# Minibinder design against TsaE

The target is the tRNA threonylcarbamoyladenosine biosynthesis protein TsaE from Zetaproteobacteria.

Target sequence: MIFSINNEAEMTQFAQDLASKAQAGQCFALQGDLGAGKSFLARAMMRALGVTDEALPSPTFAIIQEYEAANDLKIAHMDWYRLEGQHDIEALGIYEYFDKPWLTFIEWTERAPQVLPKNTTVIRISLDDTDQDKRKVEINP

Starting binder sequence: MRGLTRRERREERRANIEFLRDMIEESREYLFELLDEIRERAADGDDPERIIELSAEARGIVISLRRFDRVLEEHLAEQ

This is the structural model for those sequences.
């Protein structure tokens, strides 16, 4: 499915709609160039799911940021940028985040797409060439 | 995935142990940098919102280190 998002307010609403359907055990693979809005979307979804932490730092250096959300949901926000491939991901022992009670957001899944669960929701965000505020969002392209 | 031989399993475990030790060391070094910046800003009374952000990042590093240590211990116990 393809969605046109005109501004941050529309991206926030889109995130809220996605979050209303999200469940423990799901993975979201967030793809797109730097500045496309991957982290914005992830954070908006985490807020909609009930994460109340004051700051939501980038997981680039920590690899994994963990949060408590509403209704005993646990959220993992990961960034695989610093990892070289499947072996590094396996060595970190992160496969438990793909099951309940976790709902997981992963940036830079291009480092090792083959380790993702088959039911992973892939979200690709693209910049518009002519309008810096617009995004194209593709789900499971 | 195809099953590994006993030699291949042993080699994989050793590689995982080495990788985890490197990640732990790098994470500790980064944590020290964050704590140093927090200390400097706190001493100067500078930018409390930045301190909140740095503290949240440091918390994430500590949680990850705890996970990495647990996984490392599991690999070492299988030797």

All structures and binding outcomes described here are computed predictions, not measurements.

## Helix 2 and the target surface along it

Trial 1. The predicted affinity conferred by p.Arg67His exceeds that of the starting design. The binder's Arg67 forms a salt bridge with target Glu96 and hydrogen bonds to target Tyr97 and the Gly93 backbone. Histidine gives up the salt bridge, keeps the rest and adds a hydrogen bond to the target's Leu92 backbone. A compact polar ring seems to suit this site better than a long charged chain. The variant becomes the parent sequence.

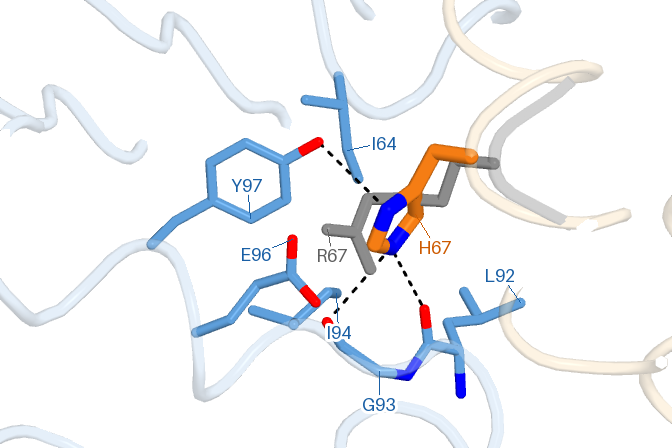
The p.Arg67His replacement, with the old side chain gray, the new one orange, and target residues including Leu92, Gly93, Glu96 and Tyr97 blue. These views use one predicted model apiece and draw its polar contacts as dashes; a bond that most other predictions lack is treated as absent in the text.

Trial 2. Consider p.Ala56Pro, which worsens predicted binding. Proline lies against target Ala55 and Pro57 just as alanine does, but the binder's nearby Ile52 loses contact with target Glu54. Proline lacks the backbone amide hydrogen that a helix relies on, so it may distort helix 2. Alanine stays.

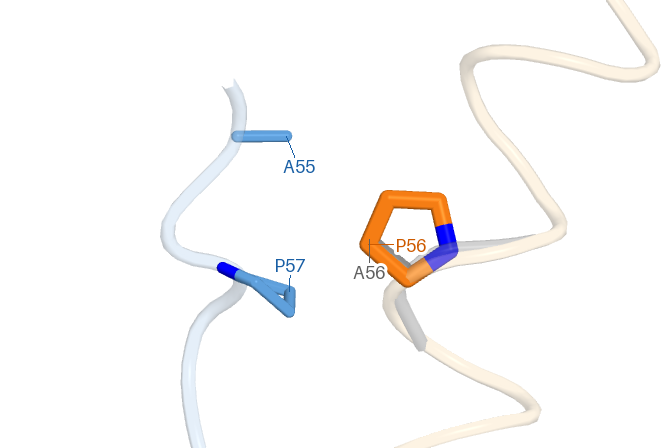
The p.Ala56Pro replacement beside target Ala55 and Pro57.

Trial 3. For the p.His67Ile variant, binding to the target is expected to deteriorate. Isoleucine still touches target Tyr97, but cannot reproduce histidine's hydrogen bonds to that residue or to the target backbone at Leu92 and Gly93. Hydrophobic bulk alone appears insufficient here, and histidine is retained.

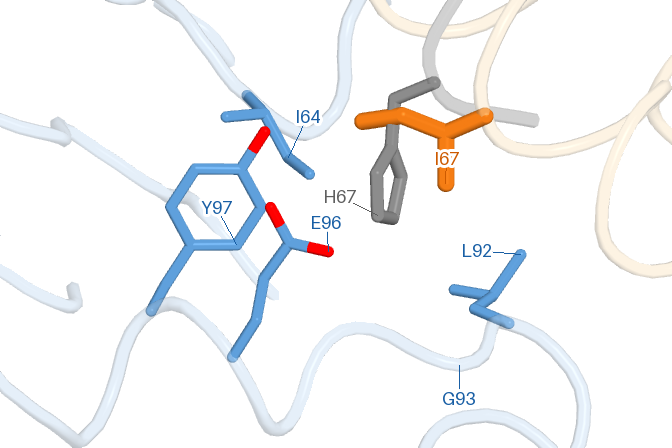
The p.His67Ile replacement with target Leu92, Gly93, Glu96 and Tyr97.

Trial 4. The p.Arg59Lys/p.Ser64Thr replacements are about neutral with respect to predicted affinity. Binder position 59 trades a hydrogen bond to the target's Glu66 backbone for a salt bridge with target Asp53. At binder position 64, threonine preserves a hydroxyl and still bonds to the target backbone at Ile64, though no longer at Ala62. Neither conservative change is carried forward.

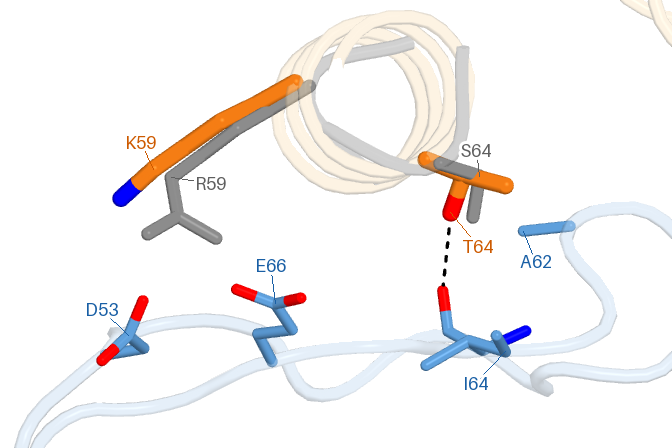
The p.Arg59Lys/p.Ser64Thr replacements with target Asp53, Ala62, Ile64 and Glu66.

Trial 5. The modelled affinity conferred by p.Phe68Val/p.Arg70Ser trails that of the parent sequence. The binder's Phe68 rests against target Ile63 and Leu92, whereas valine only grazes the leucine. Serine at binder position 70 loses arginine's salt bridge to target Glu96. Either the reduced hydrophobic cover or the missing charge pair could be responsible, and both replacements are dropped.

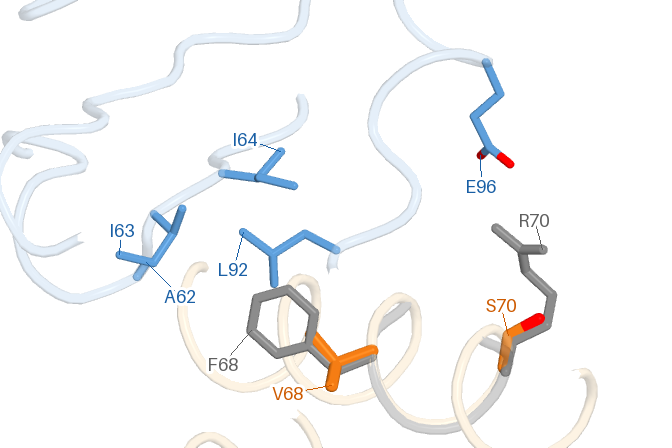
The p.Phe68Val/p.Arg70Ser replacements near target Ile63, Leu92 and Glu96.

## The two helices around target Phe61 to Ile64 and Leu92

Trial 6. Consider p.Met23Arg/p.Ile63Val, which leaves computed binding much as it is. On binder helix 1, arginine meets target Ile63 and Leu92 as methionine does, presumably through its aliphatic stem. On helix 2, the binder's Val63 maintains contact with target Glu66 despite its smaller size. The parent sequence stands.

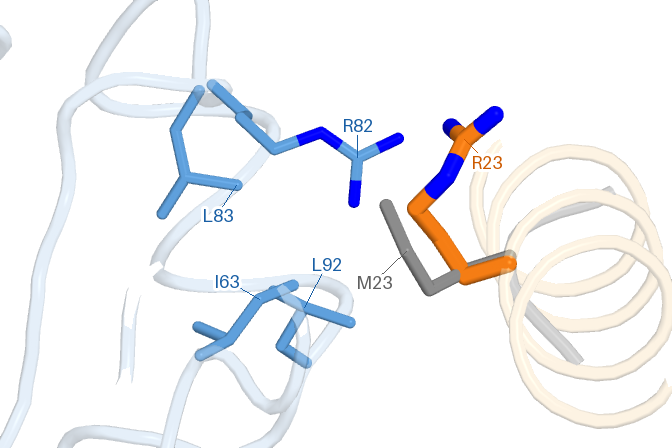
The p.Met23Arg replacement among target Ile63, Arg82, Leu83 and Leu92.

Trial 7. For the p.Phe19Met/p.Glu49Leu variant, predicted binding persists essentially unchanged. Methionine covers target Asp88, Ala91 and Leu92 as phenylalanine does, suggesting that the ring is dispensable. Leucine removes a negative charge from the vicinity of target Glu54 but finds no lasting contact of its own. Neither is adopted.

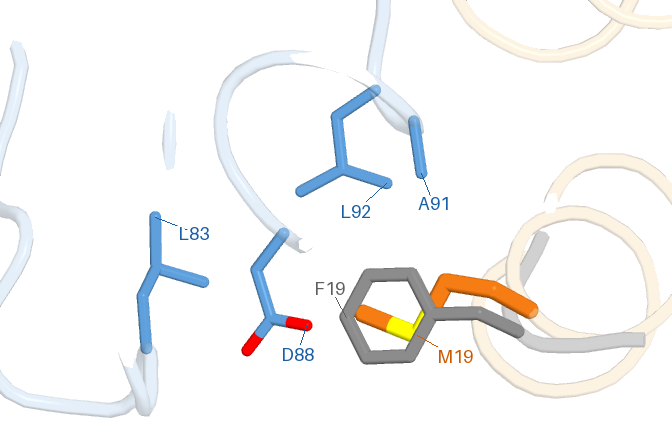
The p.Phe19Met replacement facing target Asp88, Ala91 and Leu92.

Trial 8. The p.Tyr30Phe replacement is roughly neutral for modelled affinity. The ring remains against target Phe61 and now also touches target Arg82, so the tyrosine hydroxyl seems to contribute little at this helix 1 position. The parent sequence keeps tyrosine.

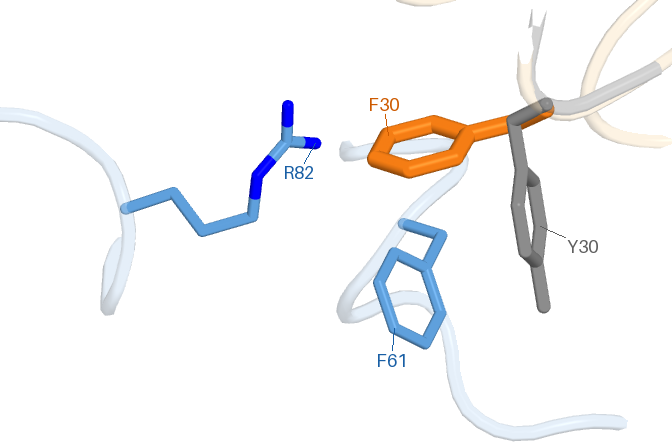
The p.Tyr30Phe replacement beside target Phe61 and Arg82.

Trial 9. The computed affinity conferred by p.Ser64Gly falls below that of the parent sequence. The binder's Ser64 hydrogen bonds to the target backbone at Ala62 and Ile64, while glycine has no hydroxyl and hardly reaches the latter. The lost bonds are a likely cause, although glycine may also loosen the helix. Serine stays.

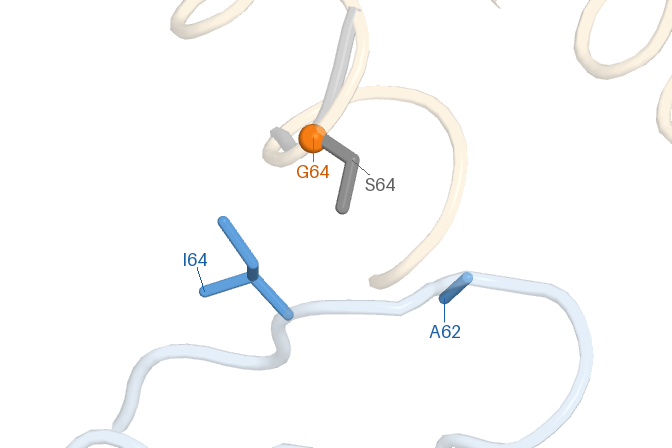
The p.Ser64Gly replacement opposite target Ala62 and Ile64.

## Helix 1 and the target helix bearing His87

Trial 10. Consider p.Asn16Tyr/p.Phe19Thr, which improves predicted binding. Where the binder's Asn16 touches only target Ala91, tyrosine extends across target His87 and Glu90 as well, hydrogen bonding to the glutamate. Binder Thr19 gives up phenylalanine's contacts with target Asp88 and Leu92 but hydrogen bonds to target His87. This partly polar helix may prefer hydrogen-bonding partners, though this trial cannot apportion the gain. Both replacements enter the parent sequence.

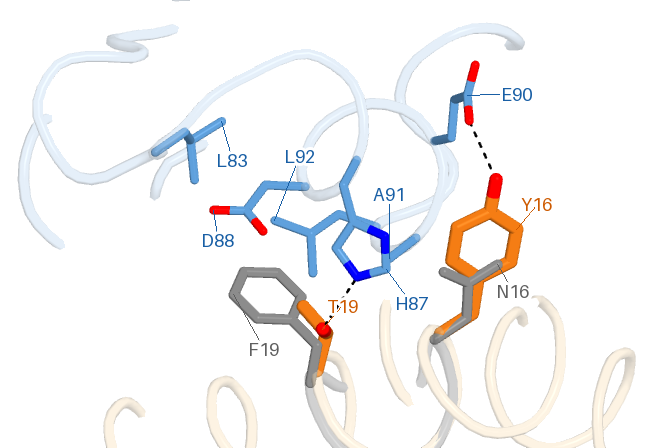
The p.Asn16Tyr/p.Phe19Thr replacements along target His87, Asp88, Glu90, Ala91 and Leu92.

Trial 11. For the p.Ala15Ser/p.Ser64Thr variant, binding is expected to stay about the same. The binder's Ser15 gains a hydrogen bond to target His87, and its Thr64 keeps the bonds to the target backbone at Ala62 and Ile64. Meanwhile, binder Ile61 and Phe68 lose touch with target Phe61 and Ile63, respectively, perhaps offsetting any gain. The pair is not kept.

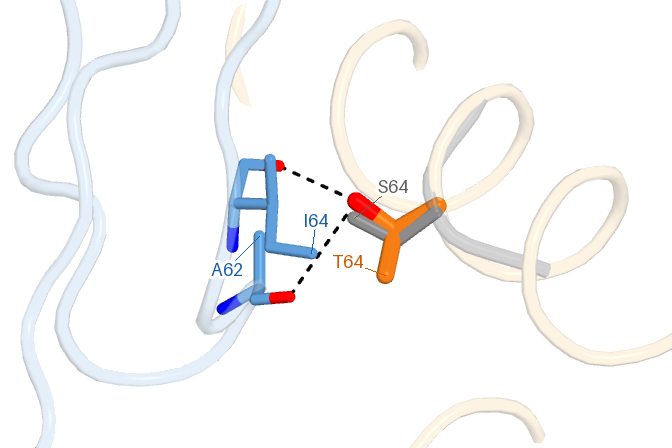
The p.Ser64Thr replacement next to target Ala62 and Ile64.

Trial 12. The p.Glu12Ile/p.Tyr16Phe replacements reduce predicted affinity. Isoleucine removes a like charge near target Glu90 and settles against target His87. Phenylalanine, unable to hydrogen bond to that glutamate, lies over target Asp88, Ala91 and Leu92. The binder's Thr19 also leaves target His87 for target Glu84, so the cost may come from a shift in how helix 1 sits. Both replacements are discarded.

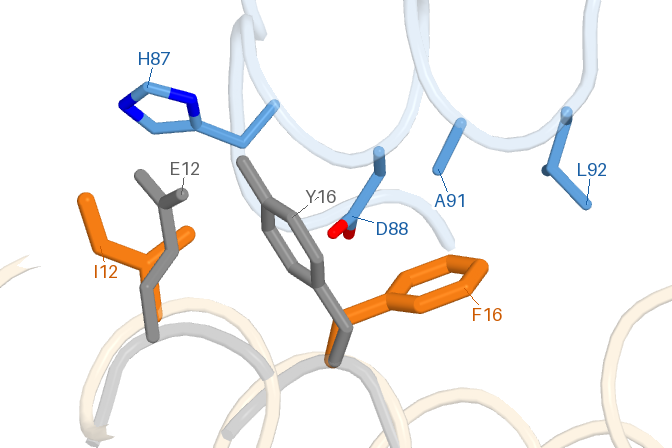
The p.Glu12Ile/p.Tyr16Phe replacements, with the old binder overlaid on the new pose, near target His87, Asp88, Ala91 and Leu92.

Trial 13. The predicted affinity conferred by p.Tyr16Asn roughly equals that of the parent sequence. Asparagine loses target Glu90 but touches target Ala91 and hydrogen bonds to target His87. Because this reversion leaves the binder's Thr19 in place, it points to threonine as the main source of the gain in trial 10. It also suggests that losing the glutamate bond does not by itself explain trial 12. Tyrosine remains in the parent sequence.

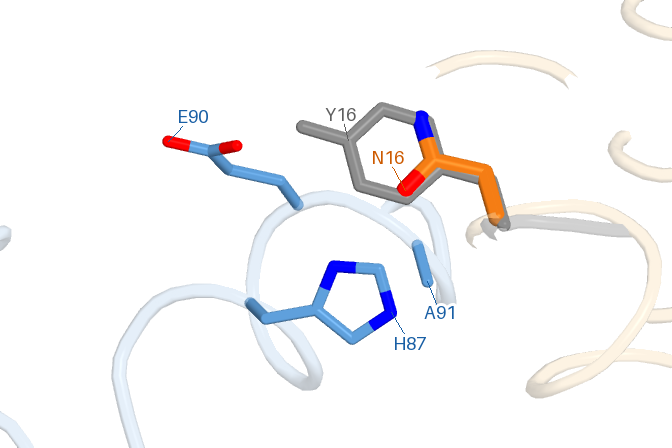
The p.Tyr16Asn replacement with target His87, Glu90 and Ala91.

## The interface around target Ala62 and Leu92

Trial 14. Consider p.Ile61Ala/p.His67Asn, which greatly worsens modelled binding. Alanine withdraws the binder's packing against target Phe61 and scarcely reaches target Ala62. Asparagine still hydrogen bonds to target Tyr97 and the Leu92 backbone, but loses the bond to target Gly93 and the ring's packing against target Glu96 and Tyr97. Thinning helix 2 at both sites probably explains the drop, in unknown proportions. Neither change is kept.

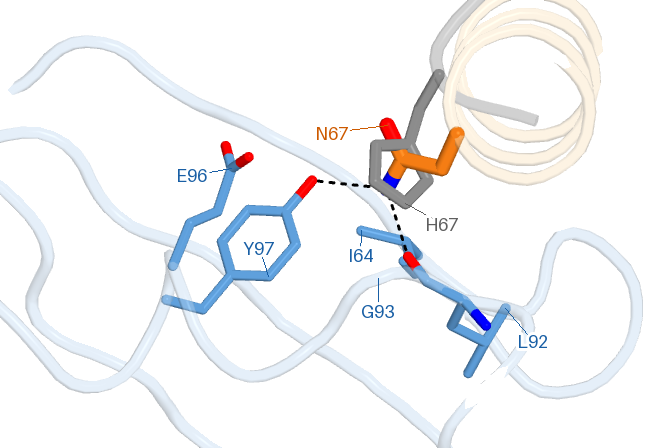
The p.His67Asn replacement among target Leu92, Gly93, Glu96 and Tyr97.

Trial 15. For the p.His67Arg variant, predicted binding deteriorates sharply. Arginine matches histidine's hydrogen bonds here and forms a salt bridge with target Glu96, but the binder's Arg70 loses its own bridge to that residue. Binder Arg59 and Ile63 also part from target Asp53 and Glu66, respectively. Histidine's advantage may therefore lie in its fit alongside neighbouring contacts more than in any single hydrogen bond. It stays in the parent sequence.

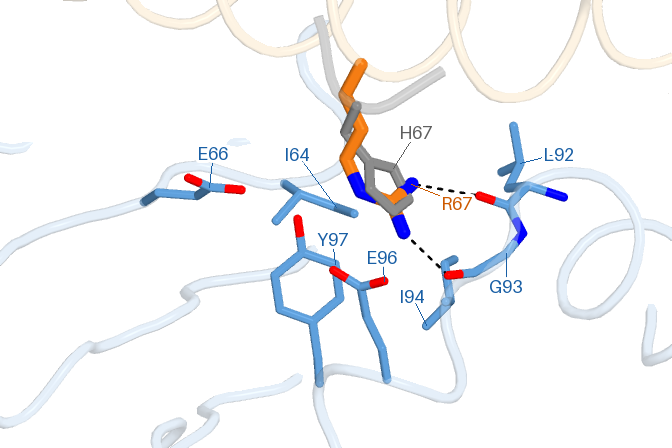
The p.His67Arg replacement with target Glu66, Leu92, Gly93, Glu96 and Tyr97.

Trial 16. The p.Met23Tyr/p.Glu53Gln replacements enhance computed affinity. In the parent sequence, Met23 touches only target Leu92. Tyrosine also reaches target Ile63, Leu83 and Asp88, and hydrogen bonds to the target's Asp88 and Arg82 backbone. A ring with a polar tip plausibly suits this hydrophobic patch with a polar edge. The binder's Gln53 merely brushes target Ala55, so tyrosine is the likelier contributor, though neither is tested alone. Both are carried forward.

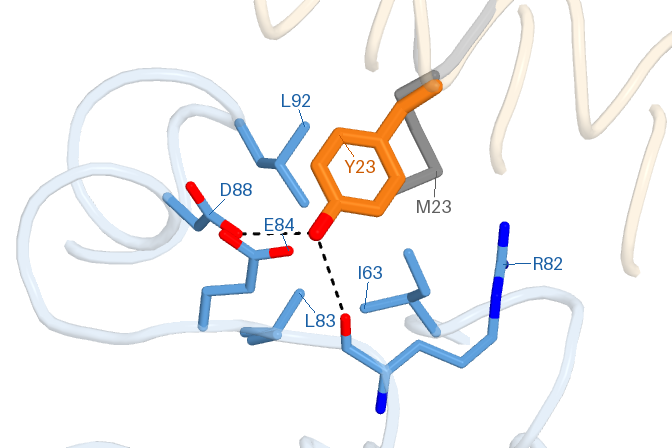
The p.Met23Tyr replacement among target Ile63, Arg82, Leu83, Asp88 and Leu92.

Trial 17. The predicted affinity conferred by p.Leu20Asn falls far short of that of the parent sequence. The binder's Leu20 makes hydrophobic contact with target Leu92, which asparagine exchanges for a hydrogen bond to the target's Ala91 backbone. That bond probably cannot repay the lost packing and the cost of removing an amide from water. Leucine is retained.

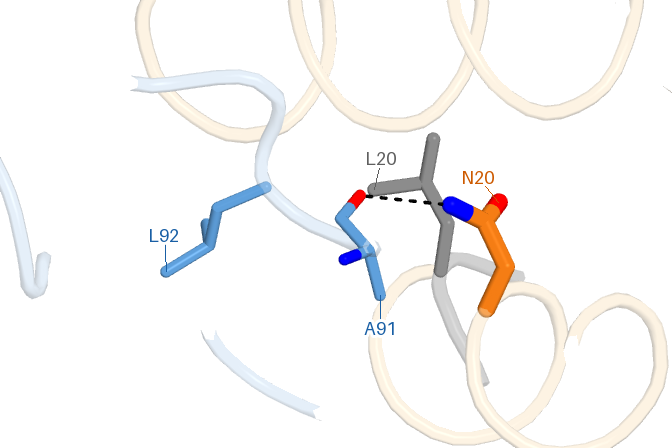
The p.Leu20Asn replacement beside target Ala91 and Leu92.

Trial 18. Consider p.Ile61Leu/p.Ser64Met, which makes modelled binding much worse. The binder adopts a different pose in which neither new residue holds a contact, and both the packing against target Ala62 and the hydrogen bond to its backbone disappear. Methionine may be too long for a site so near the target backbone, but leucine's altered branching could also contribute. The parent sequence stands.

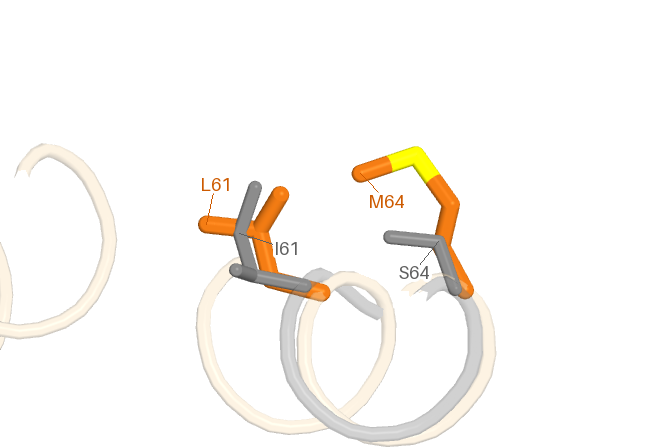
The p.Ile61Leu/p.Ser64Met replacements, with the old binder overlaid on the new pose and no target residue near enough to draw.

Trial 19. For the p.Ser64Thr/p.His75Tyr variant, binding is predicted to remain about level. Threonine hydrogen bonds to the target backbone at Ala62 and Ile64, again suggesting that either small hydroxyl side chain can serve. Tyrosine rests on target Ala91 and bonds to the target's Glu90 backbone, replacing histidine's bond to the Ala91 backbone in an apparently even exchange. Neither is adopted.

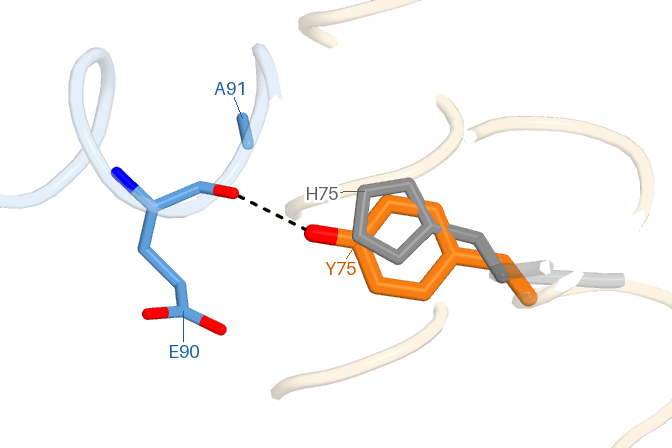
The p.His75Tyr replacement next to target Glu90 and Ala91.

## The whole interface

The best design overall carries p.Asn16Tyr/p.Phe19Thr/p.Met23Tyr/p.Glu53Gln/p.Arg67His. Its predicted binding is far better than that of the starting design, and its interface is modelled with confidence.

Final binder sequence: MRGLTRRERREERRAYIETLRDYIEESREYLFELLDEIRERAADGDDPERIIQLSAEARGIVISLRHFDRVLEEHLAEQ

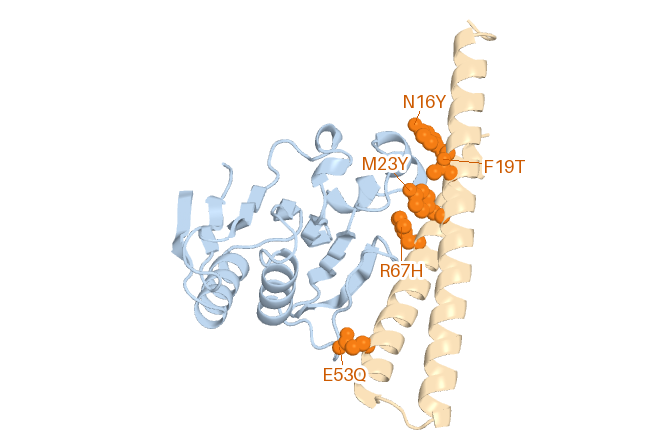
The whole final complex, with the target pale blue, the binder pale orange and side chains that differ from the start as orange spheres.

On binder helix 1, the predictions favor a hydrophobic Leu20 against target Leu92 and a small, hydrogen-bonding Thr19 at target His87. They probably also favor tyrosine at position 23, spanning the patch between target Ile63 and Asp88. Binder position 16 accepts tyrosine or asparagine, and position 30 accepts tyrosine or phenylalanine.

On binder helix 2, they favor histidine at position 67, combining ring packing with hydrogen bonds between target Leu92 and Tyr97, and serine or threonine at position 64, facing the target backbone. Paired replacements suggest, less firmly, keeping the binder's hydrophobic Ile61 and Phe68, along with its positively charged Arg70 opposite target Glu96.

In the binder, the predictions disfavor asparagine at 20, proline at 56, glycine and possibly long side chains at 64, and arginine or isoleucine at 67. The p.Glu12Ile/p.Tyr16Phe pair is also best avoided. A new hydrogen bond or salt bridge is expected to help most when the surrounding packing survives.